# Fitting a Helical Minibinder to a Sel1 Repeat Protein

The surface covered by the binder in this example runs from the flexible-looking N-terminal stretch of the target across several helices and their connecting loops, mixing charged side chains with hydrophobic ones. The target is a Sel1 repeat family protein from an Alphaproteobacteria bacterium, possibly a single domain of it.

Target sequence: MADMSNGTADLQAQAEAGDAEAQFRYAQALQYGLGIPMDDDLSMQWYKASAKQGFERARFSLGEICKEGRIIPQDLMQAYVWYRTVADGGGELAAAGQEGCEEVLPYLTPEQVSQAKENATILQGRTT

Starting minibinder, 64 residues: MLEELKKLSKEEKRRVLEELQEIIDTQVEILKESGASPEDVKKYAKKMKDAAFDFADALMRYPF

Computed backbone of the complex, before any changes:
């Protein structure tokens, strides 16, 4: 059996040092139980840390997680927020983010959409 | 095909991902034994493991 703990320990150290990509990968390892026991709460913490730094893949994953309602209760408004940051970010996943926005949009009130767009703008303004 | 693998249970998907990781580790060891530099081995390993994580994300994503 491959020794996943060595590579995962490297990811953990890099994530703790603030590397946004490492934070994202470590969150994936925790979510899927790859080389370490599954830990949904810790996974969410690391996804959020990565997303706060503006890492596109983390923001998209948070959109997916909020939409699915599997490891946290479903929150379609919050899913829209994350998808909106991805759709507006101009990165590789912009089209996928826009698709995510369109998928959840029919389930949101106009007030929720307005608030979610404002929340996405705030998140985008805090990237650096 | 990815659509066929998505029909697997969560536990079966994890086993597929674990087996992929074992294959990658074996390929990395082969590269080491071929005389590649430690830096080239590390770069290759990172590239392959990152690709495996990307595949895991695509496989495990839960449809709405």
């Amino acid at each position: 059996m491959a020794d996943m703990s060595n590579g995962t320990a490297d990811l953990q150290a890099q994530a703790e040092a603030g590397d946004a990509e490492a934070q994202f990968r470590y969150a994936q390892a925790l979510q899927y139980g790859l080389g370490i026991p599954m830990d949904d709460d810790l996974s969410m913490q690391w996804y959020k840390a990565s997303a706060k730094q503006g890492f596109e893949r983390a923001r998209f994953s948070l959109g997916e997680i909020c939409k699915e309602g599997r490891i946290i209760p479903q929150d379609l408004m919050q899913a829209y927020v994350w998808y909106r940051t991805v759709a507006d970010g101009g990165g590789e996943l912009a089209a996928a983010g826009q698709e995510g926005c369109e998928e959840v949009l029919p389930y949101l009130t106009p007030e929720q959409v307005s608030q979610a767009k404002e929340n996405a703008t705030i998140l985008q303004g805090r990237t650096t | 095909m990815l659509e066929e693998l998505k029909k697997l249970s969560k536990e079966e998907k994890r086993r597929v991902l674990e087996e992929l990781q074992e294959i990658i580790d074996t390929q990395v060891e082969i590269l080491k034994e071929s005389g590649a530099s430690p830096e080239d081995v590390k770069k290759y390993a990172k590239k392959m493991k990152d690709a495996a994580f990307d595949f895991a994300d695509a496989l495990m994503r839960y449809p709405f």

Every structure here, and every gain, loss or lack of change, was estimated by computation rather than measured. Each trial applied edits to the working design, the best binder up to that point. Edits always refer to the binder, and target residues are identified as such. The starting design had no reliably predicted position on the target.

## Helices 2 and 3 and the tail

Trial 1 combined Gln21Ala in helix 2 with Asp50Glu and Met60Pro in helix 3, and was expected to hurt. Neither version docked reliably, so contacts could not explain the result, although proline generally disrupts helices.

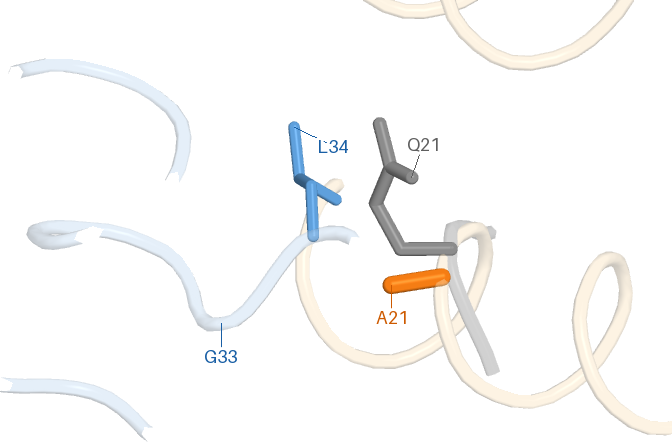
Gln21Ala near target Gly33 and Leu34, with the old binder laid onto the new pose; in close-ups the old side chain is gray, the new one orange and the target blue. The close-ups each come from a single predicted structure, whose polar contacts are dashed; the text goes by what most predictions agree on, which may be fewer bonds.

In trial 2, Arg14Gln in helix 2 and Phe64Leu at the end of the C-terminal tail were expected to make little difference. The binder's placement remained uncertain, and the edits were not kept.

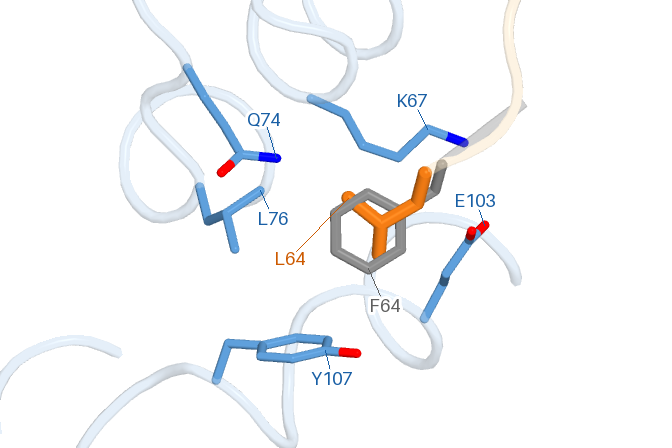
Phe64Leu with target Lys67, Leu76, Glu103 and Tyr107.

Trial 3 brought Lys10Gln in helix 2 together with Asp50Glu, Ala56Val and Met60Leu in helix 3, a set expected to hurt. Again there was no dependable interface to interpret.

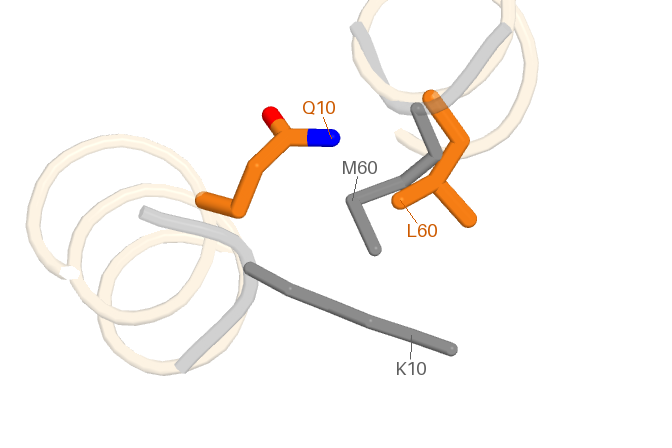
Lys10Gln and Met60Leu, with the old binder laid onto the new pose and no target residue near enough to draw.

Gln21Tyr and Asp25Glu, both in helix 2, were expected to help greatly in trial 4. The binder now took up a defined position, with Tyr21 resting against target Leu34 and Gly35, while Glu25 only grazed target Asn6 and Gly7. An aromatic ring covering a hydrophobic loop is a plausible anchor, though the edits were not tested apart. This became the working design.

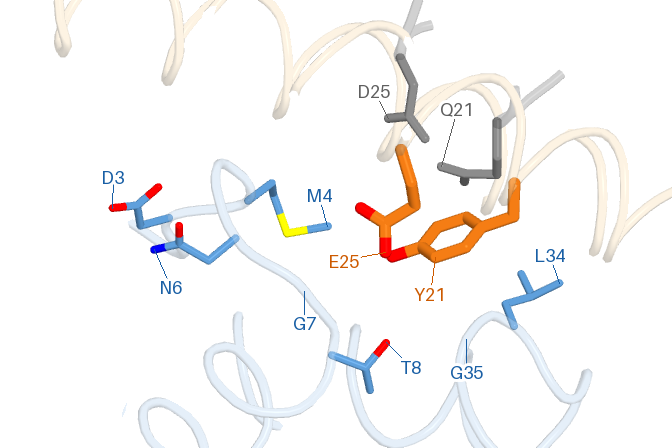
Gln21Tyr and Asp25Glu among target Met4, Asn6, Gly7, Thr8, Leu34 and Gly35.

## Around target Tyr32 and Leu34

Trial 5 made Glu18Thr and Lys32Gln in helix 2 and Met60Tyr in helix 3, which together were expected to hurt. Lys32 had hydrogen-bonded to target Asn6 and the backbone of Ser5, whereas the shorter glutamine made no lasting contact. Tyr60 still lay against target Tyr32 but lacked methionine's backbone hydrogen bond to target Arg70, and position 18 stayed marginal. A looser hold on the target's N-terminus may have contributed, since binder Lys42 and Lys49 also lost contacts there.

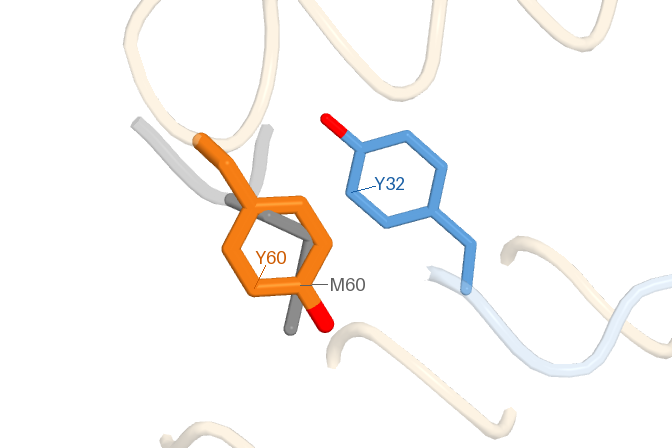
Met60Tyr beside target Tyr32.

For trial 6, Phe53Ser and Met60Asp in helix 3 and Tyr62Lys in the tail were expected to hurt badly. Phe53 had nestled among target Met4, Arg25, Gln28, Ala29 and Leu34, Met60 against target Tyr32, and Tyr62 against target Arg70. With polar or charged side chains replacing these packing surfaces, the complex could no longer be placed reliably.

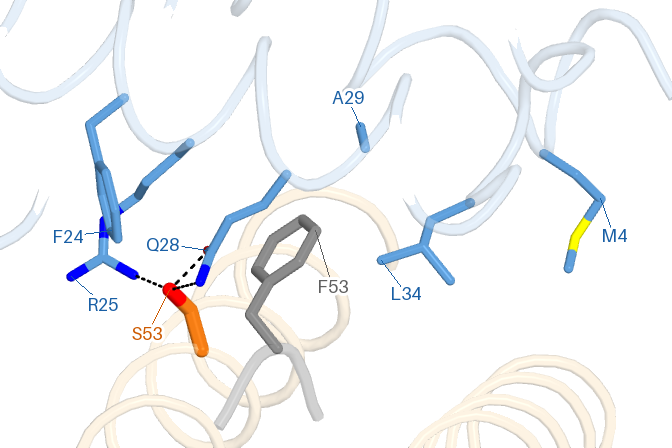
Phe53Ser facing target Met4, Arg25, Gln28, Ala29 and Leu34.

Trial 7 paired Tyr21Met in helix 2 with Phe53Met in helix 3 and was also expected to hurt greatly. The binder shifted, and position 21 left target Leu34 and Gly35 for Met4. Met53 retained target Gln28, Ala29 and Leu34 but lost Met4 and Arg25. Flexible hydrophobic chains apparently could not substitute for both flat rings.

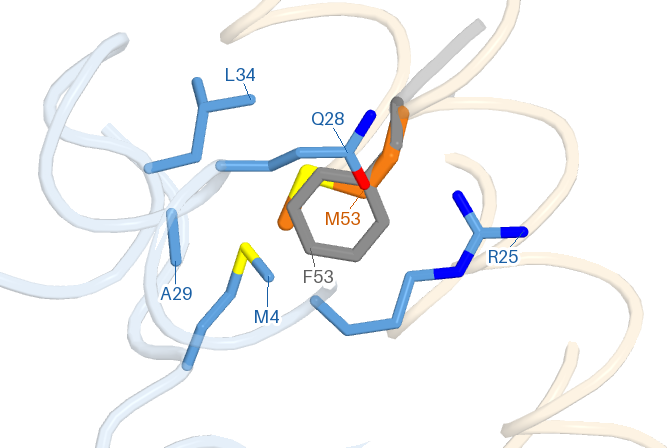
Phe53Met with target Met4, Arg25, Gln28, Ala29 and Leu34.

In trial 8, Phe53Tyr and Met60Phe in helix 3 and Tyr62Glu in the tail were expected to help. Tyr53 reached target Leu11 in place of Met4 and kept its other neighbors, while Phe60 set a ring against target Tyr32. Position 62 exchanged packing on target Arg70 for a backbone hydrogen bond to target Glu68. Binder Lys10 also ceased to sit near the like-charged Arg70. These changes may have outweighed the loss of hydrogen bonds from binder Lys32 and position 60, and all three edits entered the working design.

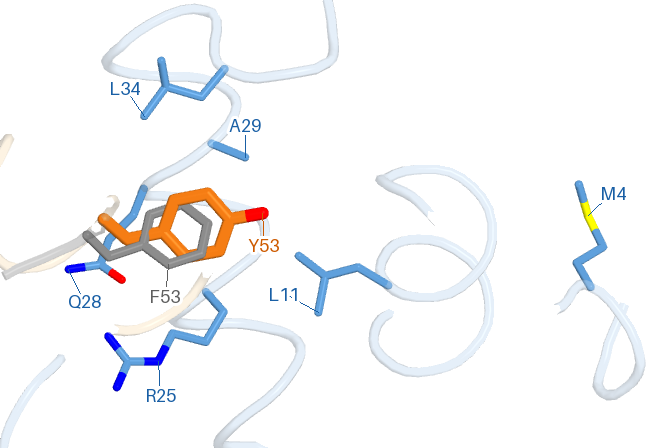
Phe53Tyr with target Met4, Leu11, Arg25, Gln28, Ala29 and Leu34.

## Helix 3 against target Glu21 and Arg25

Asp50Tyr and Ala52Phe, the helix 3 edits of trial 9, were expected to hurt severely. Asp50 had formed a salt bridge with target Arg25 despite lying near the like-charged target Glu21, and tyrosine merely packed against both. Ala52 had brushed target Leu34, whereas Phe52 met target Met4. The added bulk probably displaced the binder, whose Tyr21 left target Leu34 and Gly35 and whose Lys46 lost its salt bridge to target Glu21.

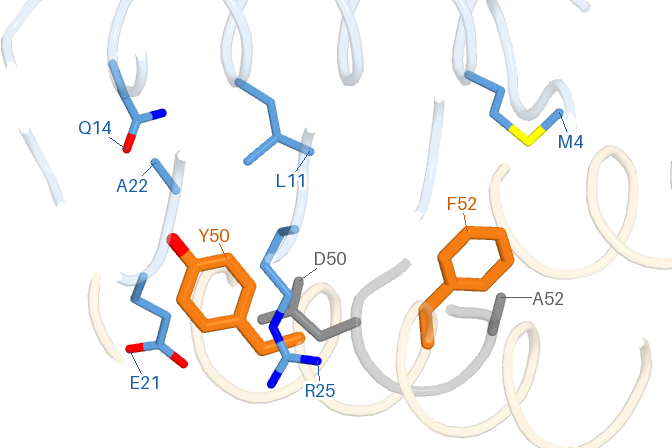
Asp50Tyr and Ala52Phe near target Met4, Glu21 and Arg25.

Trial 10 joined Tyr21Ala in helix 2 to Met48Ser, Asp50Glu and Tyr53Phe in helix 3, and was expected to hurt substantially. Ala21 touched target Met4 instead of covering Leu34 and Gly35. Glu50 lost the salt bridge to target Arg25 yet stayed near target Glu21. Phe53 kept tyrosine's neighbors, and position 48 made no persistent contact in either form, so positions 21 and 50 were the likelier causes.

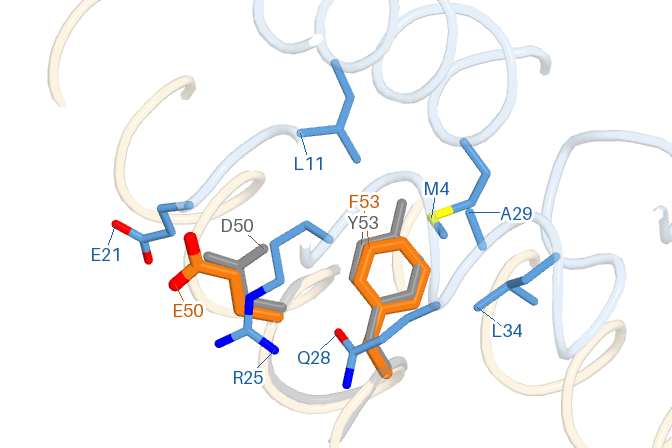
Tyr53Phe and Asp50Glu with target Leu11, Glu21, Arg25, Gln28 and Leu34.

## The end of helix 3 and the tail

In trial 11, Ala56Ile in helix 3 and Glu62Tyr in the tail were expected to hurt greatly. Ala56 had sat against target Tyr32, and the Glu62 backbone had bonded to target Glu68. The variant had no dependable placement, perhaps because branched isoleucine crowded Tyr32.

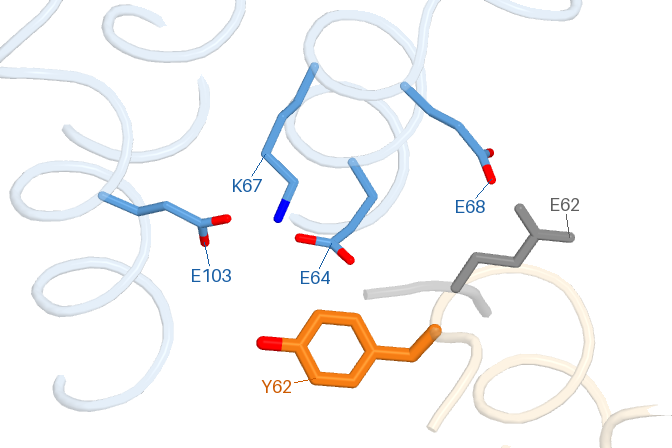
Glu62Tyr near target Glu64, Lys67, Glu68 and Glu103.

Trial 12, with Leu17Met in helix 2 and Arg61Tyr and Glu62Leu in the tail, was expected to hurt heavily. Leu17 had only skimmed target Tyr32 and Leu34, but Arg61 had formed a salt bridge with target Glu64, which tyrosine could not reproduce. The docking became uncertain, leaving the contribution of each edit unresolved.

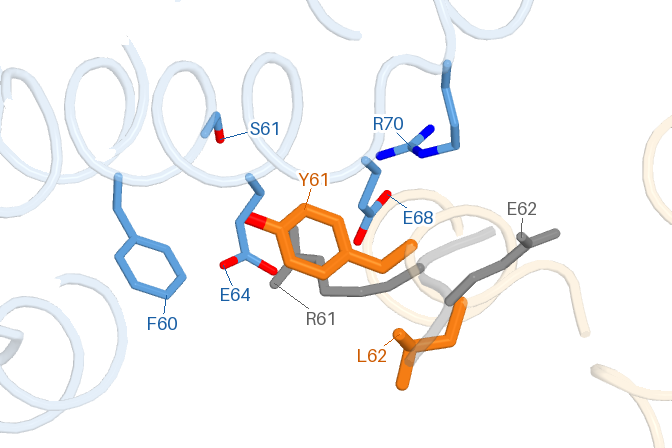
Arg61Tyr and Glu62Leu near target Glu64, Glu68 and Arg70, with the variant laid onto the earlier design's pose.

Asp54Tyr and Ala56Trp in helix 3, with Glu62Tyr in the tail, were expected to hurt badly in trial 13. Asp54 had made salt bridges with target Arg25 and Arg57 and a hydrogen bond to target Gln28. Removing that charge while placing a large ring beside target Tyr32 plausibly explains why no reliable complex emerged.

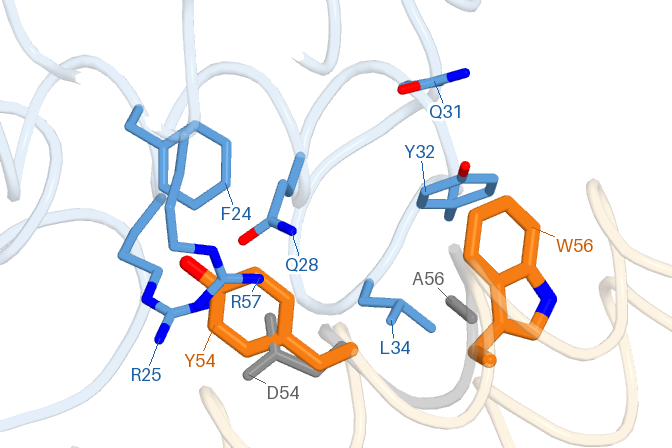
Asp54Tyr and Ala56Trp near target Arg25, Gln28, Tyr32 and Arg57, with the variant laid onto the earlier design's pose.

Trial 14 made Asp50Glu and Ala52Gly in helix 3 and Glu62Asp and Phe64Met in the tail, and was expected to hurt greatly. Positions 50 and 62 kept their interactions, and Gly52 lost only a glancing contact. Phe64, however, had lain among target Lys67, Leu76, Glu103 and Tyr107, and methionine no longer reached Leu76 or Tyr107. Poorer filling of this pocket was a likely cost, possibly compounded by glycine loosening the helix.

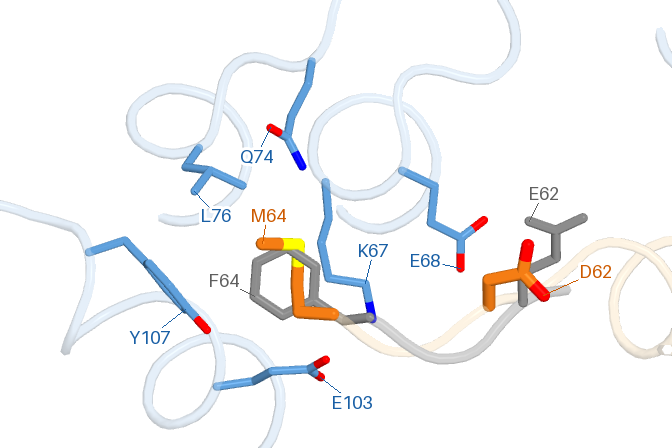
Phe64Met and Glu62Asp with target Lys67, Glu68, Leu76, Glu103 and Tyr107.

In trial 15, Tyr53Arg and Asp54Val in helix 3 were expected to hurt severely. They removed the ring beside target Leu11 and Leu34 and the acid paired with target Arg25 and Arg57. A positive charge was probably unwelcome near those arginines, and the binder lost its defined position.

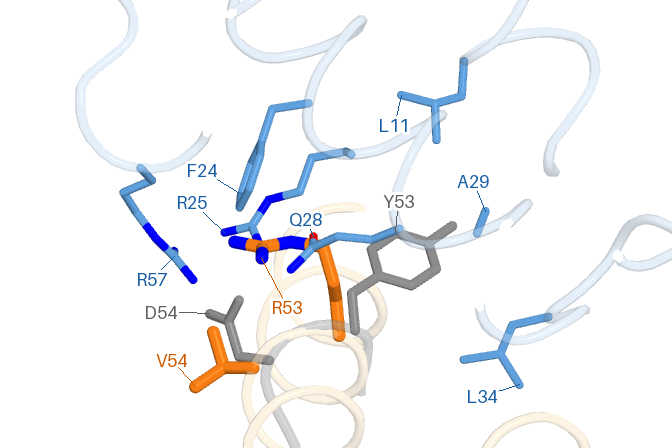
Tyr53Arg and Asp54Val near target Leu11, Arg25, Leu34 and Arg57, with the variant laid onto the earlier design's pose.

Trial 16 combined Leu17Ile and Tyr21Met in helix 2 with Arg61Trp and Phe64Leu in the tail, and was expected to hurt greatly. The ring on target Leu34, the charge facing target Glu64 and the ring in the Leu76 pocket were all removed, and docking became unreliable. Phe64Leu had been part of the neutral trial 2, but that binder had no settled interface to lose.

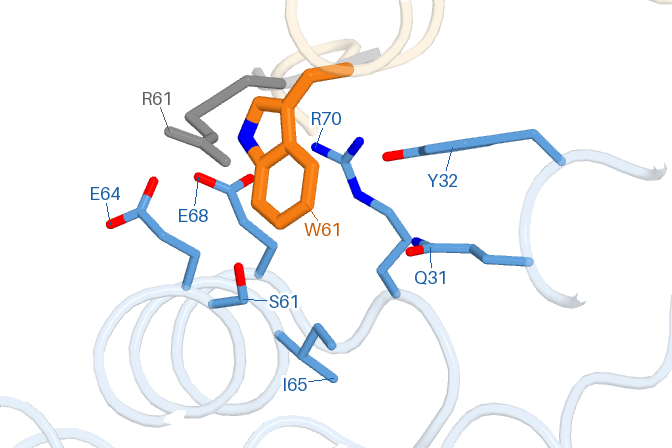
Arg61Trp near target Gln31, Tyr32, Glu64 and Glu68.

Phe60Leu in helix 3 and Phe64Ala in the tail were expected to hurt substantially in trial 17. Leu60 still touched target Tyr32, but Ala64 retained only target Lys67. Binder Arg61 exchanged its salt bridge to target Glu64 for hydrogen bonds to target Gln31 and Tyr32, and Glu62 lost its bond to target Glu68. This suggested that the terminal ring helped hold the whole tail in place.

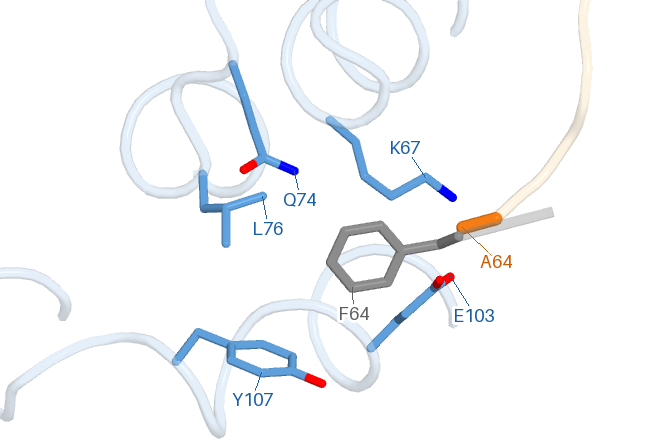
Phe64Ala facing target Lys67, Leu76, Glu103 and Tyr107.

## The target's N-terminus and neighboring helix

Trial 18 introduced Glu18Lys in helix 2 and Lys49Tyr, Asp50Asn and Ala56Gly in helix 3, which were expected to help. Lys49 had scarcely reached target Gly7, whereas Tyr49 packed against both Gly7 and Met4. Asn50 replaced the salt bridge to target Arg25 with a hydrogen bond, presumably also relieving repulsion from target Glu21. Lys18, at a position previously out of contact, brushed target Leu34. Gly56 had less contact with target Tyr32, but binder Leu17 now packed there, and Tyr21 gained hydrogen bonds to target Thr8. No edit could be credited alone, and all four joined the working design.

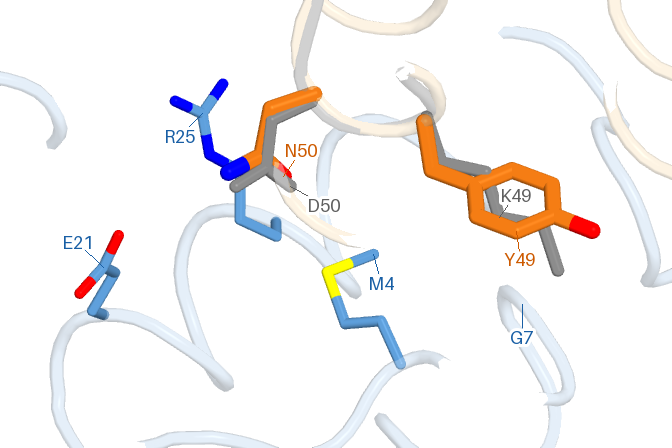
Asp50Asn and Lys49Tyr with target Met4, Gly7, Glu21 and Arg25.

In trial 19, Arg14Ala in helix 2, Lys42Glu and Gly56Ala in helix 3, and Glu62Tyr in the tail were expected to hurt. Ala14 lost arginine's contact with target Met38, and Glu42 put a negative charge beside target Asp3. Tyr62 kept similar packing against target Glu68 and Arg70. Ala56 pressed on target Tyr32 again, while binder Leu17 lost that contact and Asp57 lost hydrogen bonds to target Gln28 and Tyr32. Even a methyl group may have altered the fit there.

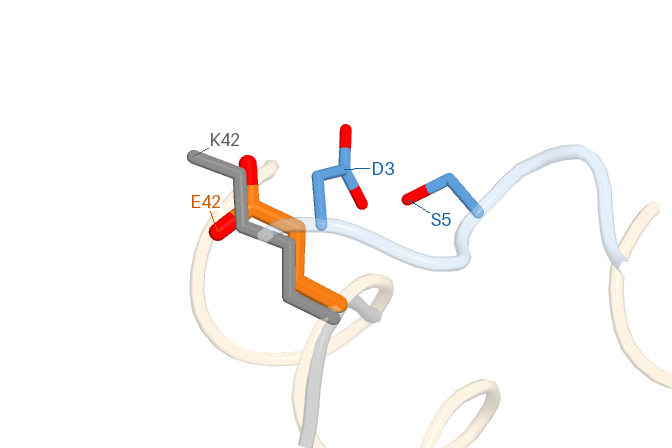
Lys42Glu beside target Asp3 and Ser5.

## What the target asks of a binder

The best design came from trial 18 and carried the edits of trials 4, 8 and 18. It was predicted to be far better than the start, with a well-defined interface.

Final sequence: MLEELKKLSKEEKRRVLKELYEIIETQVEILKESGASPEDVKKYAKKMYNAAYDFGDALFREPF

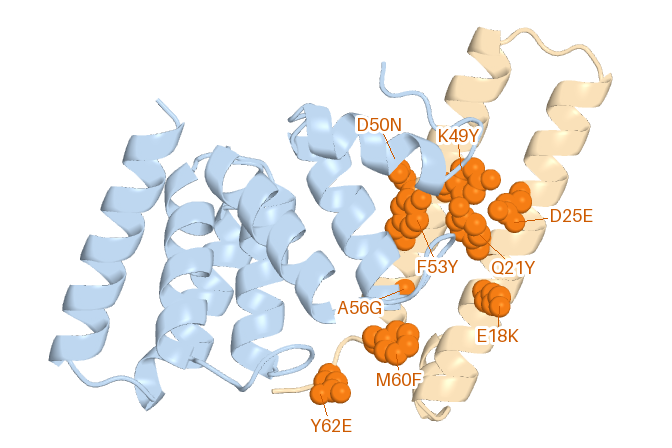
The final complex, with the target pale blue, the binder pale orange and side chains that differ from the start as orange spheres.

Most edits were tested in groups, so individual preferences remain inferences. The predictions favor aromatic side chains spread along the interface. Binder Tyr21 and Tyr53 shared target Leu34, and both hydrogen-bonded to target Thr8. Tyr49 covered target Met4 and Gly7, Phe60 met target Tyr32, and Phe64 occupied the pocket by target Leu76 and Tyr107.

Around those rings, the predictions favor matched polar groups: binder Asp54 for target Arg25 and Arg57, neutral Asn50 between target Glu21 and Arg25, and Lys46 for target Glu21. Binder Asp57 bonded to target Gln28 and Tyr32, and Lys32 to target Ser5 and Asn6. Keeping Arg61 and Glu62 in the tail is also favored.

The predictions argue against bulk at binder positions 50, 52 and 56, an acid facing target Asp3, loss of the charge at 54, and nonaromatic replacements at 21, 53 and 64.